# Nanobody variants against a DUF7480 protein

The target is a DUF7480 domain-containing protein from Yersiniaceae.

Target sequence: MASNSGEGVCFHVPDSKNYQPSLIAINPRDTPPQRLSVVDAPDLTINNGMLCIPPGFYSFPSAGQFIVRYILTSPTDSESPRSVVAGIELSDGQIKNIPLSDAEITR

Starting nanobody, numbered sequentially along the chain: QLQLVESGGGLVQAGGSMRLSCAASGSGDFNFVGWHRQAPGKQRELVAAIVDGYIVGDDSVKGRFTISRDNTKNTVYLQMNSLKVEDTAVYYCARYNFGSDRSDSYWGQGTQVTVSS

Here is the predicted structure of the unmutated complex.
Amino acid sequence: MASNSGEGVCFHVPDSKNYQPSLIAINPRDTPPQRLSVVDAPDLTINNGMLCIPPGFYSFPSAGQFIVRYILTSPTDSESPRSVVAGIELSDGQIKNIPLSDAEITR
Amino acid sequence: QLQLVESGGGLVQAGGSMRLSCAASGSGDFNFVGWHRQAPGKQRELVAAIVDGYIVGDDSVKGRFTISRDNTKNTVYLQMNSLKVEDTAVYYCARYNFGSDRSDSYWGQGTQVTVSS
Repeated sequence: MASNSGEGVCFHVPDSKNYQPSLIAINPRDTPPQRLSVVDAPDLTINNGMLCIPPGFYSFPSAGQFIVRYILTSPTDSESPRSVVAGIELSDGQIKNIPLSDAEITR
Repeated sequence: QLQLVESGGGLVQAGGSMRLSCAASGSGDFNFVGWHRQAPGKQRELVAAIVDGYIVGDDSVKGRFTISRDNTKNTVYLQMNSLKVEDTAVYYCARYNFGSDRSDSYWGQGTQVTVSS
């Protein structure tokens, strides 16, 4: 679930433990595959169960639909990696989650 | 359930090459896969991944390591060239299962790569 706060666009991470992001992809929903942007080892952290994307990392426009993917790994545990894809829509200073098609989830 | 088995690790001299394999058995697609590594005293880190046909690799291994996939064998490979002592680590294959509220991603058991000077 995504929200907008003073720390940027944030995603709730249930039971985050020691997990931190090892990969994040933030792209407008209609981005063709050859133009996808993916960042490994992003300079982001999960704090208080929230993965927040500050404007200095990615500057979201005031309106649009985005697909965000992230992979979480635990540096101190052998626990499985966690992988999340989320659709979000920005409109009039608000963010809401939007459903993605099966093709967008597995593409 | 999908099971992942890494192979191909071992001892190699610096400057050498090694190819790791990760074979998947069981059900499930292999569309989102990657290799991670964990050196002693360090965090497990992403080495290379295939995500939506996009190939990403860590800057420290860029140009030296190549990830590839054989769709006919449900196998992903990591070709490691120009190996350095700092590449010494346990290498883990991963299959990522993306979902809106959770993940059911899997590690393999790991294979040790030791690079001697």

Every structure and every change in binding described here is computed, not measured.

Is swapping the binder's Phe32 to Tyr good or bad for predicted binding? This CDR1 ring rests against the target's Arg69 and Thr106. The swap is very bad, and the starting design remains the incumbent, the best so far. The variant has no reliable pose, so contacts cannot explain the loss.

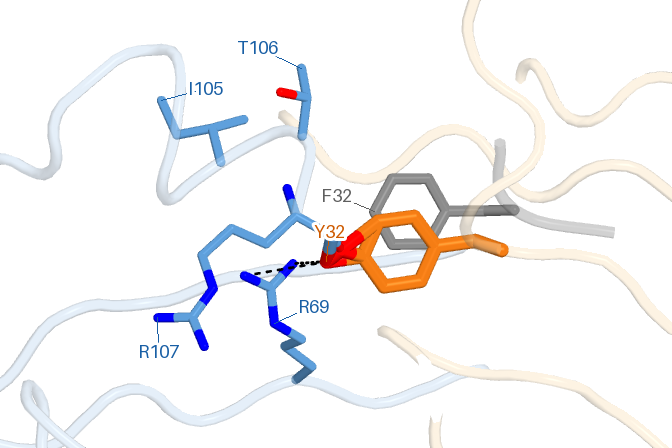
Phe32 to Tyr near target Arg69 and Thr106, with the old side chain gray, the new one orange and target residues blue. The close-ups each come from a single predicted structure, whose polar contacts are dashed; a bond that most other predictions lack is treated as absent in the text.

Do Tyr96 to Met and Ser105 to Thr together improve predicted affinity? In CDR3, Tyr96 lies against target Ile71, while Ser105 touches target Pro81 and hydrogen-bonds to target Ser83. No, it is far poorer. The variant cannot be placed with confidence, and neither swap can be blamed alone.

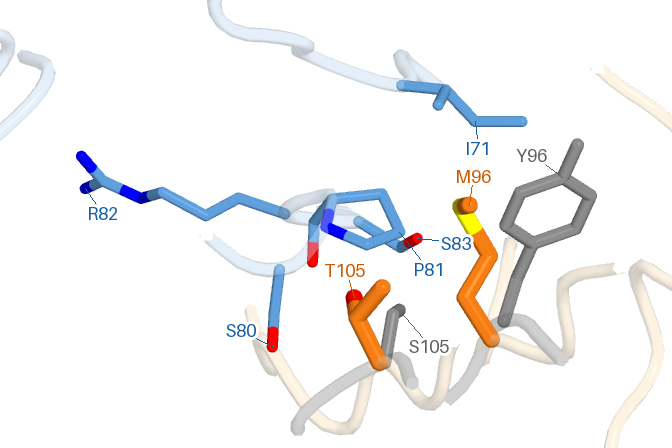
Tyr96 to Met and Ser105 to Thr, laid onto the earlier pose, near target Ile71, Pro81 and Ser83.

Does Ser100 to Thr at least match the incumbent? This CDR3 serine only grazes target Val84. Yes, the variant surpasses it in predicted binding and takes its place. The threonine brushes the target's Val84, Val85 and Ile105, and binder Gly99 gains a backbone hydrogen bond with target Ser83. The branched side chain may favor an extended backbone that pairs with this target strand.

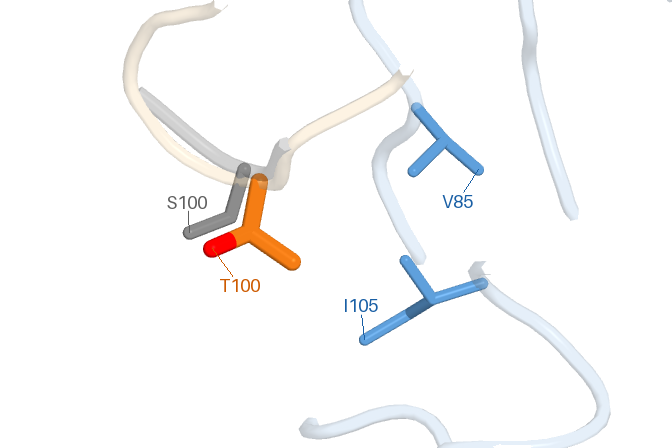
Ser100 to Thr near target Val85 and Ile105.

Is Phe98 to Arg enhancing, neutral or detrimental? This CDR3 ring nestles among the target's Arg69, Ile71, Ser83, Val84 and Val85. The swap is predicted to be strongly detrimental. The arginine reaches target Thr106 instead, and binder Gly99 and Ser105 lose their hydrogen bonds to target Ser83. A positive charge probably suits neither the hydrophobic patch nor the arginine bordering it.

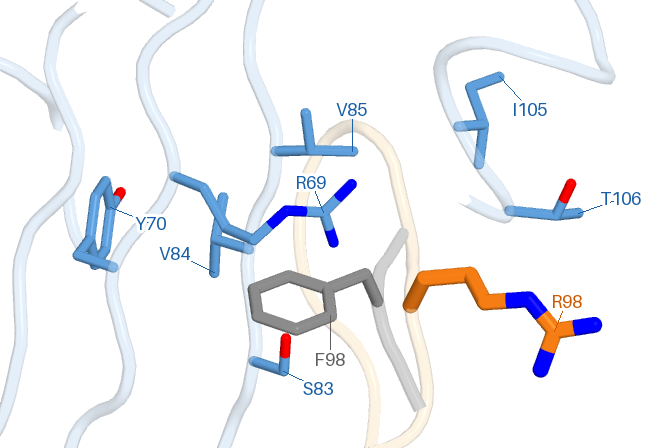
Phe98 to Arg near target Arg69, Val84, Val85 and Thr106.

Is Ser105 to Asn good or bad? The serine sits against target Pro81 and hydrogen-bonds to target Ser83. The swap is bad for modelled binding. The binder adopts a different pose, with the asparagine bonding to target Ser80, which suggests that the longer side chain fits the original site less well.

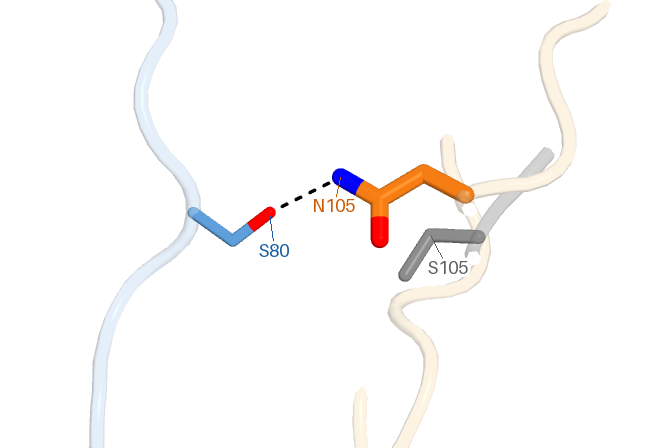
Ser105 to Asn near target Ser80, with the old binder laid onto the new pose.

Does Tyr54 to Ser give better affinity than the incumbent has? This CDR2 tyrosine leans on the target's Leu36 and Val38. Yes, predicted affinity is better, and the swap is carried forward. The serine hydrogen-bonds to the target backbone at Pro33, Gln34 and Leu36. Binder Gly53 gains a backbone bond with target Pro33 and binder Val51 meets target Val38, though binder Asp52 loses its salt bridge to target Arg69. A small polar residue seems to let the two loops draw together.

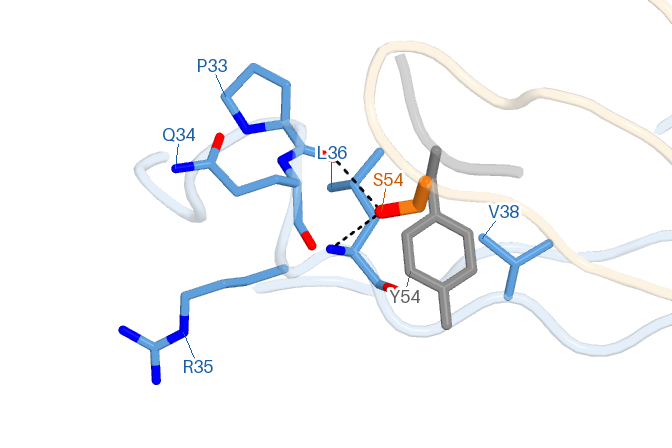
Tyr54 to Ser near target Pro33, Gln34, Leu36 and Val38.

Does Asp29 to Glu keep the binder at least level with the incumbent? This CDR1 aspartate has no lasting contact with the target. Yes, predicted binding is about equal, so the incumbent stays. The glutamate finds no steady partner either, which probably explains why its extra length matters little.

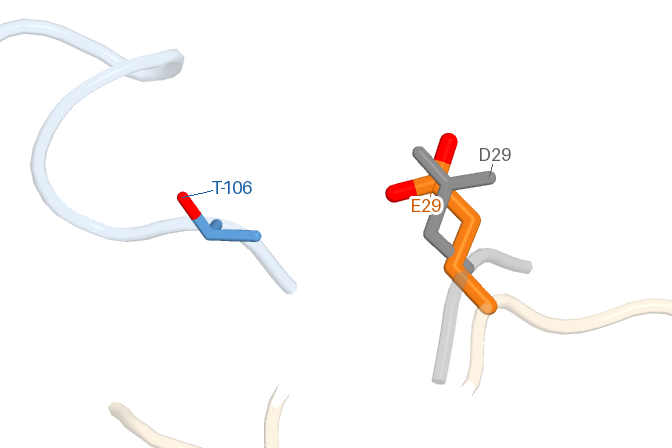
Asp29 to Glu near target Thr106.

How should Asp101 to Gly with Ser103 to Gly be classified? In CDR3, Asp101 has no steady target contact, and Ser103 skims the target's Pro81, Arg82 and Ser83. The pair enhances predicted affinity, and this variant becomes the incumbent. Gly101 grazes target Val84, Gly103 pairs backbone to backbone with target Ser83, and the backbone of binder Arg102 bonds to target Arg82. Glycine's flexibility may let the loop settle along the strand, though neither swap can be credited alone.

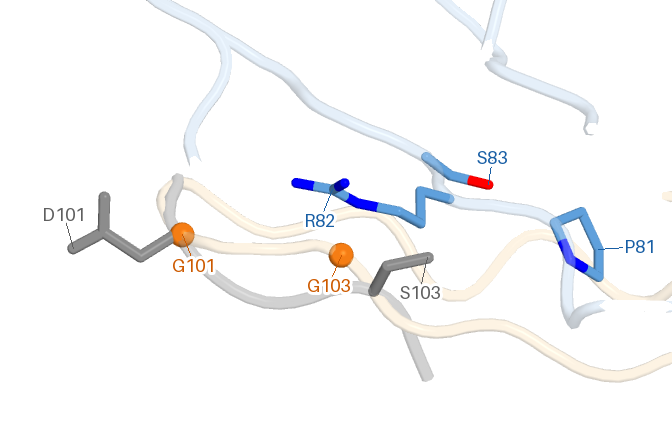
Asp101 to Gly and Ser103 to Gly near target Pro81, Arg82 and Ser83.

Are Asp52 to Glu and Gly99 to Arg good or bad together? Asp52, in CDR2, touches target Pro33 and forms a salt bridge with target Arg107, while Gly99 pairs with the target backbone at Ser83 and Val85. They are very bad for predicted binding. Those contacts survive, and Glu52 even adds a salt bridge to target Arg69, although binder Arg102 loses its backbone bond to target Arg82. The contacts do not readily explain so large a drop.

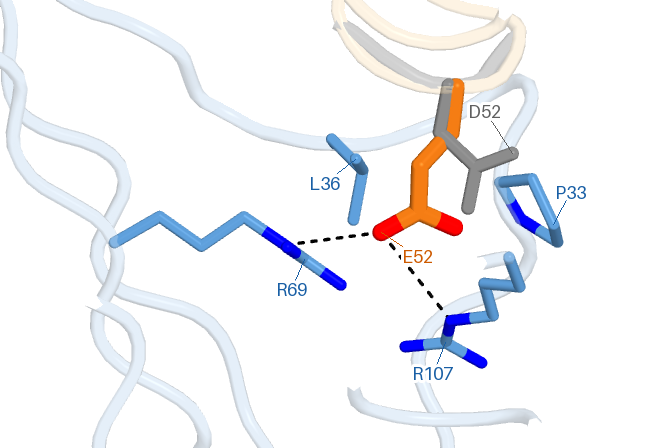
Asp52 to Glu near target Pro33, Leu36, Arg69 and Arg107.

Does Arg102 to Gly improve on the incumbent? This CDR3 arginine forms a salt bridge with target Asp15, and its backbone bonds to target Arg82, whose like charge lies close. No, computed affinity is poorer. The glycine only brushes the target's Ser83 and Val84, and binder Ser105 loses its backbone bond with target Pro81. The arginine's interactions apparently outweigh any repulsion.

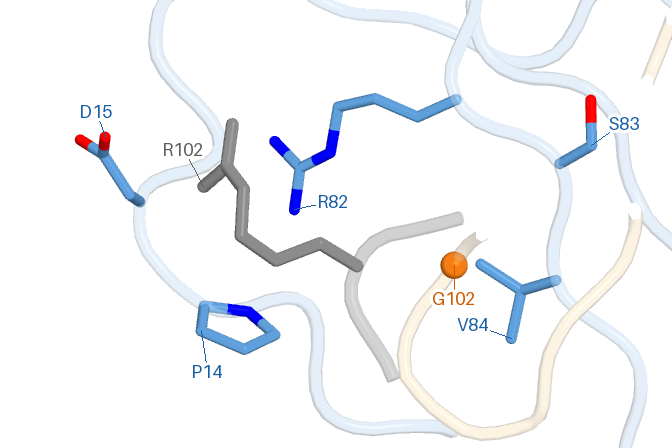
Arg102 to Gly near target Asp15, Arg82, Ser83 and Val84.

Does Ser105 to Asn, made on the present incumbent, clear the bar? The serine now has a backbone bond with target Pro81, besides touching it and bonding to target Ser83. No, predicted binding falls short. The asparagine keeps contact with both residues and adds a backbone bond to target Ser80, but the backbone-to-backbone pairing with the proline disappears. Serine's compact fit may matter more than extra bonds.

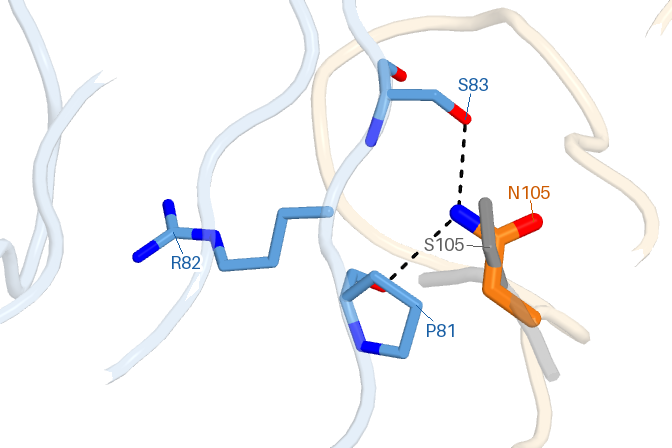
Ser105 to Asn near target Pro81, Arg82 and Ser83.

Is Asp52 to Phe enhancing, neutral or detrimental? The aspartate lies against target Pro33 and pairs with the charge of target Arg107. The modelled effect is strongly detrimental. The ring contacts the target's Leu36, Val38 and Arg69, but the salt bridge is gone, and binder Asn31 loses its hydrogen bond to target Arg107. Hydrophobic bulk seems a poor substitute for a small acid beside these arginines.

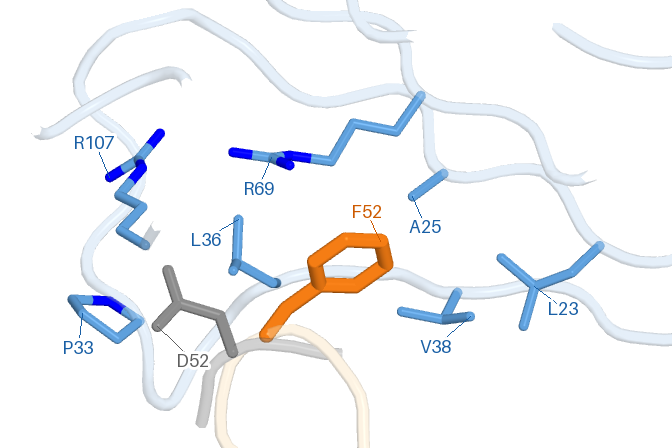
Asp52 to Phe near target Leu36, Val38, Arg69 and Arg107.

Are Gly53 to Ile and Asp58 to Pro good or bad as a pair? In CDR2, Gly53 bonds to the backbone of target Pro33, and Asp58 sits near the like charge of target Asp40. They are bad for predicted binding. Ile53 rests on the target's Pro33 and Gln34, but it and binder Ser54 no longer pair backbone to backbone with that proline. Pro58 removes the charge and hardly meets the target. The lost pairing may outweigh any relief, but the swaps are not tested separately.

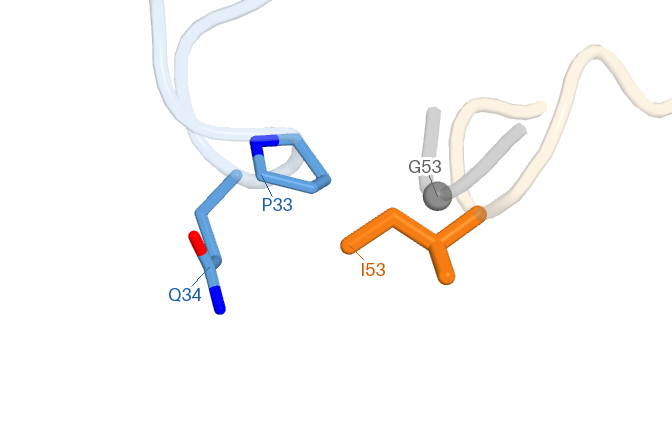
Gly53 to Ile near target Pro33 and Gln34.

Does Asp104 to Ser raise affinity? This CDR3 aspartate makes only glancing contact with the target's Pro81 and Arg82. No, expected affinity is poorer. The serine has no steady partner, and binder Gly103 loses its backbone bond with target Ser83. The aspartate may help shape the loop or complement the nearby positive charge.

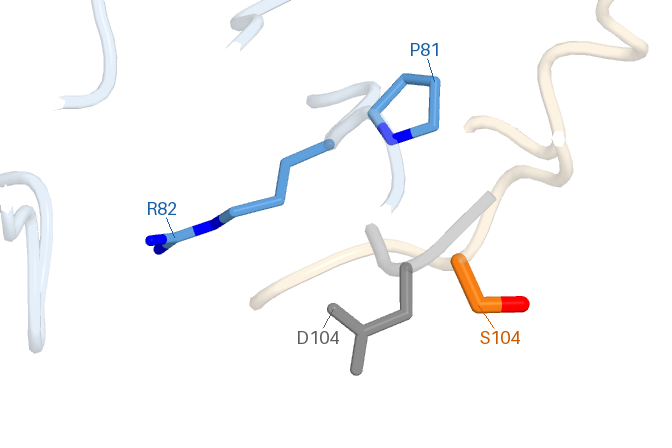
Asp104 to Ser near target Pro81 and Arg82.

Is a variant with Asn97 to Gln and Arg102 to Tyr at least as good as the incumbent? Asn97, in CDR3, grazes target Ser83, while Arg102 engages the target's Asp15 and Arg82. No, it falls short in predicted binding. Gln97 makes only light contact. Tyr102 lies against the target's Pro14, Arg82 and Val84 and hydrogen-bonds to that arginine, but the salt bridge goes, as do binder Gly99's backbone bonds. The new packing probably cannot repay those losses, though either swap could contribute.

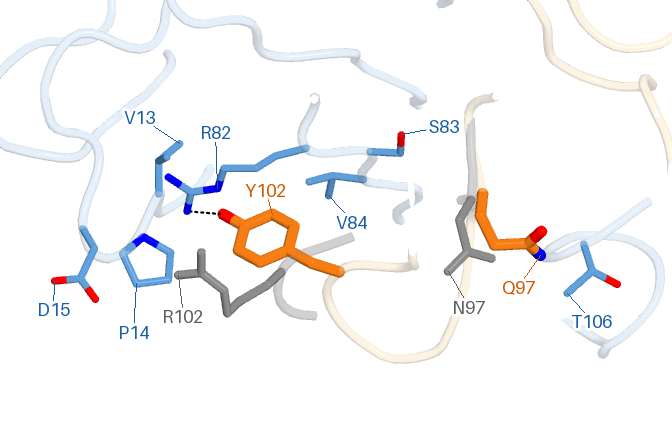
Asn97 to Gln and Arg102 to Tyr near target Pro14, Asp15, Arg82 and Ser83.

How should Gly53 to Ala with Gly103 to Ala be classified? These glycines pair with the target backbone at Pro33 and Ser83, respectively. Together the swaps are strongly detrimental to predicted affinity. Ala53 touches the target's Pro33 and Gln34, Ala103 has no steady contact, and both pairings vanish, along with some backbone bonds from binder Ser54 and Gly99. Even a methyl group may disturb such close approaches, though each site's share is unknown.

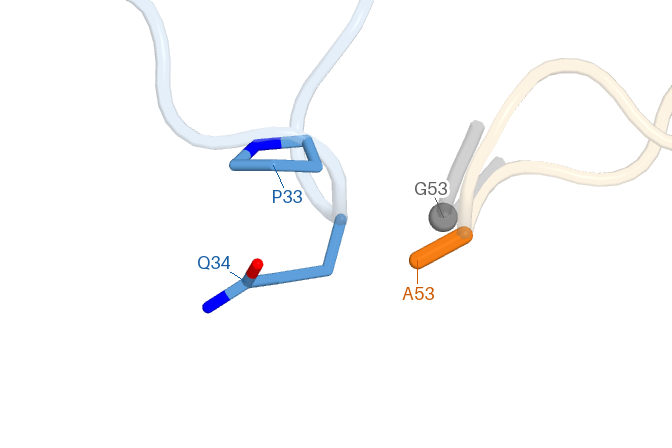
Gly53 to Ala near target Pro33 and Gln34.

The best design overall carries Tyr54 to Ser, Ser100 to Thr, Asp101 to Gly and Ser103 to Gly. It is predicted to bind far better than the start, with a confidently modelled interface.

Final sequence: QLQLVESGGGLVQAGGSMRLSCAASGSGDFNFVGWHRQAPGKQRELVAAIVDGSIVGDDSVKGRFTISRDNTKNTVYLQMNSLKVEDTAVYYCARYNFGTGRGDSYWGQGTQVTVSS

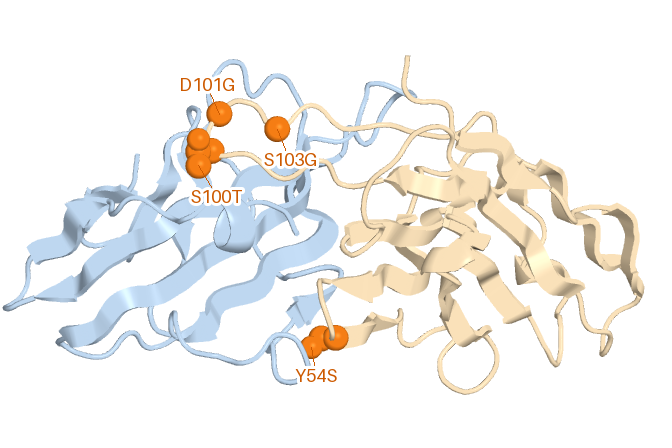
The final complex, with the target pale blue, the binder pale orange and side chains that differ from the start as orange spheres.

What does this target want from a binder? The predictions favor close backbone pairing in two places. Against the target loop around Pro33, they favor a small, polar Ser54 beside Gly53 in the binder. Along the target's Pro81 to Val85, they favor a CDR3 with glycines at 99, 101 and 103, threonine at 100, aspartate at 104 and a compact serine at 105.

Around these, the predictions favor phenylalanines at binder positions 32 and 98, a short acid at 52 facing target Arg107, and arginine at 102 facing target Asp15. Binder Leu46, Val56, Tyr96 and Trp107 add packing, though none is tested alone. The predictions argue against a hydroxyl on Phe32, a positive charge at 98, and larger residues at 52, 54 or 105. On the evidence of paired swaps, they also discourage side chains on the glycines that bond to the target's backbone.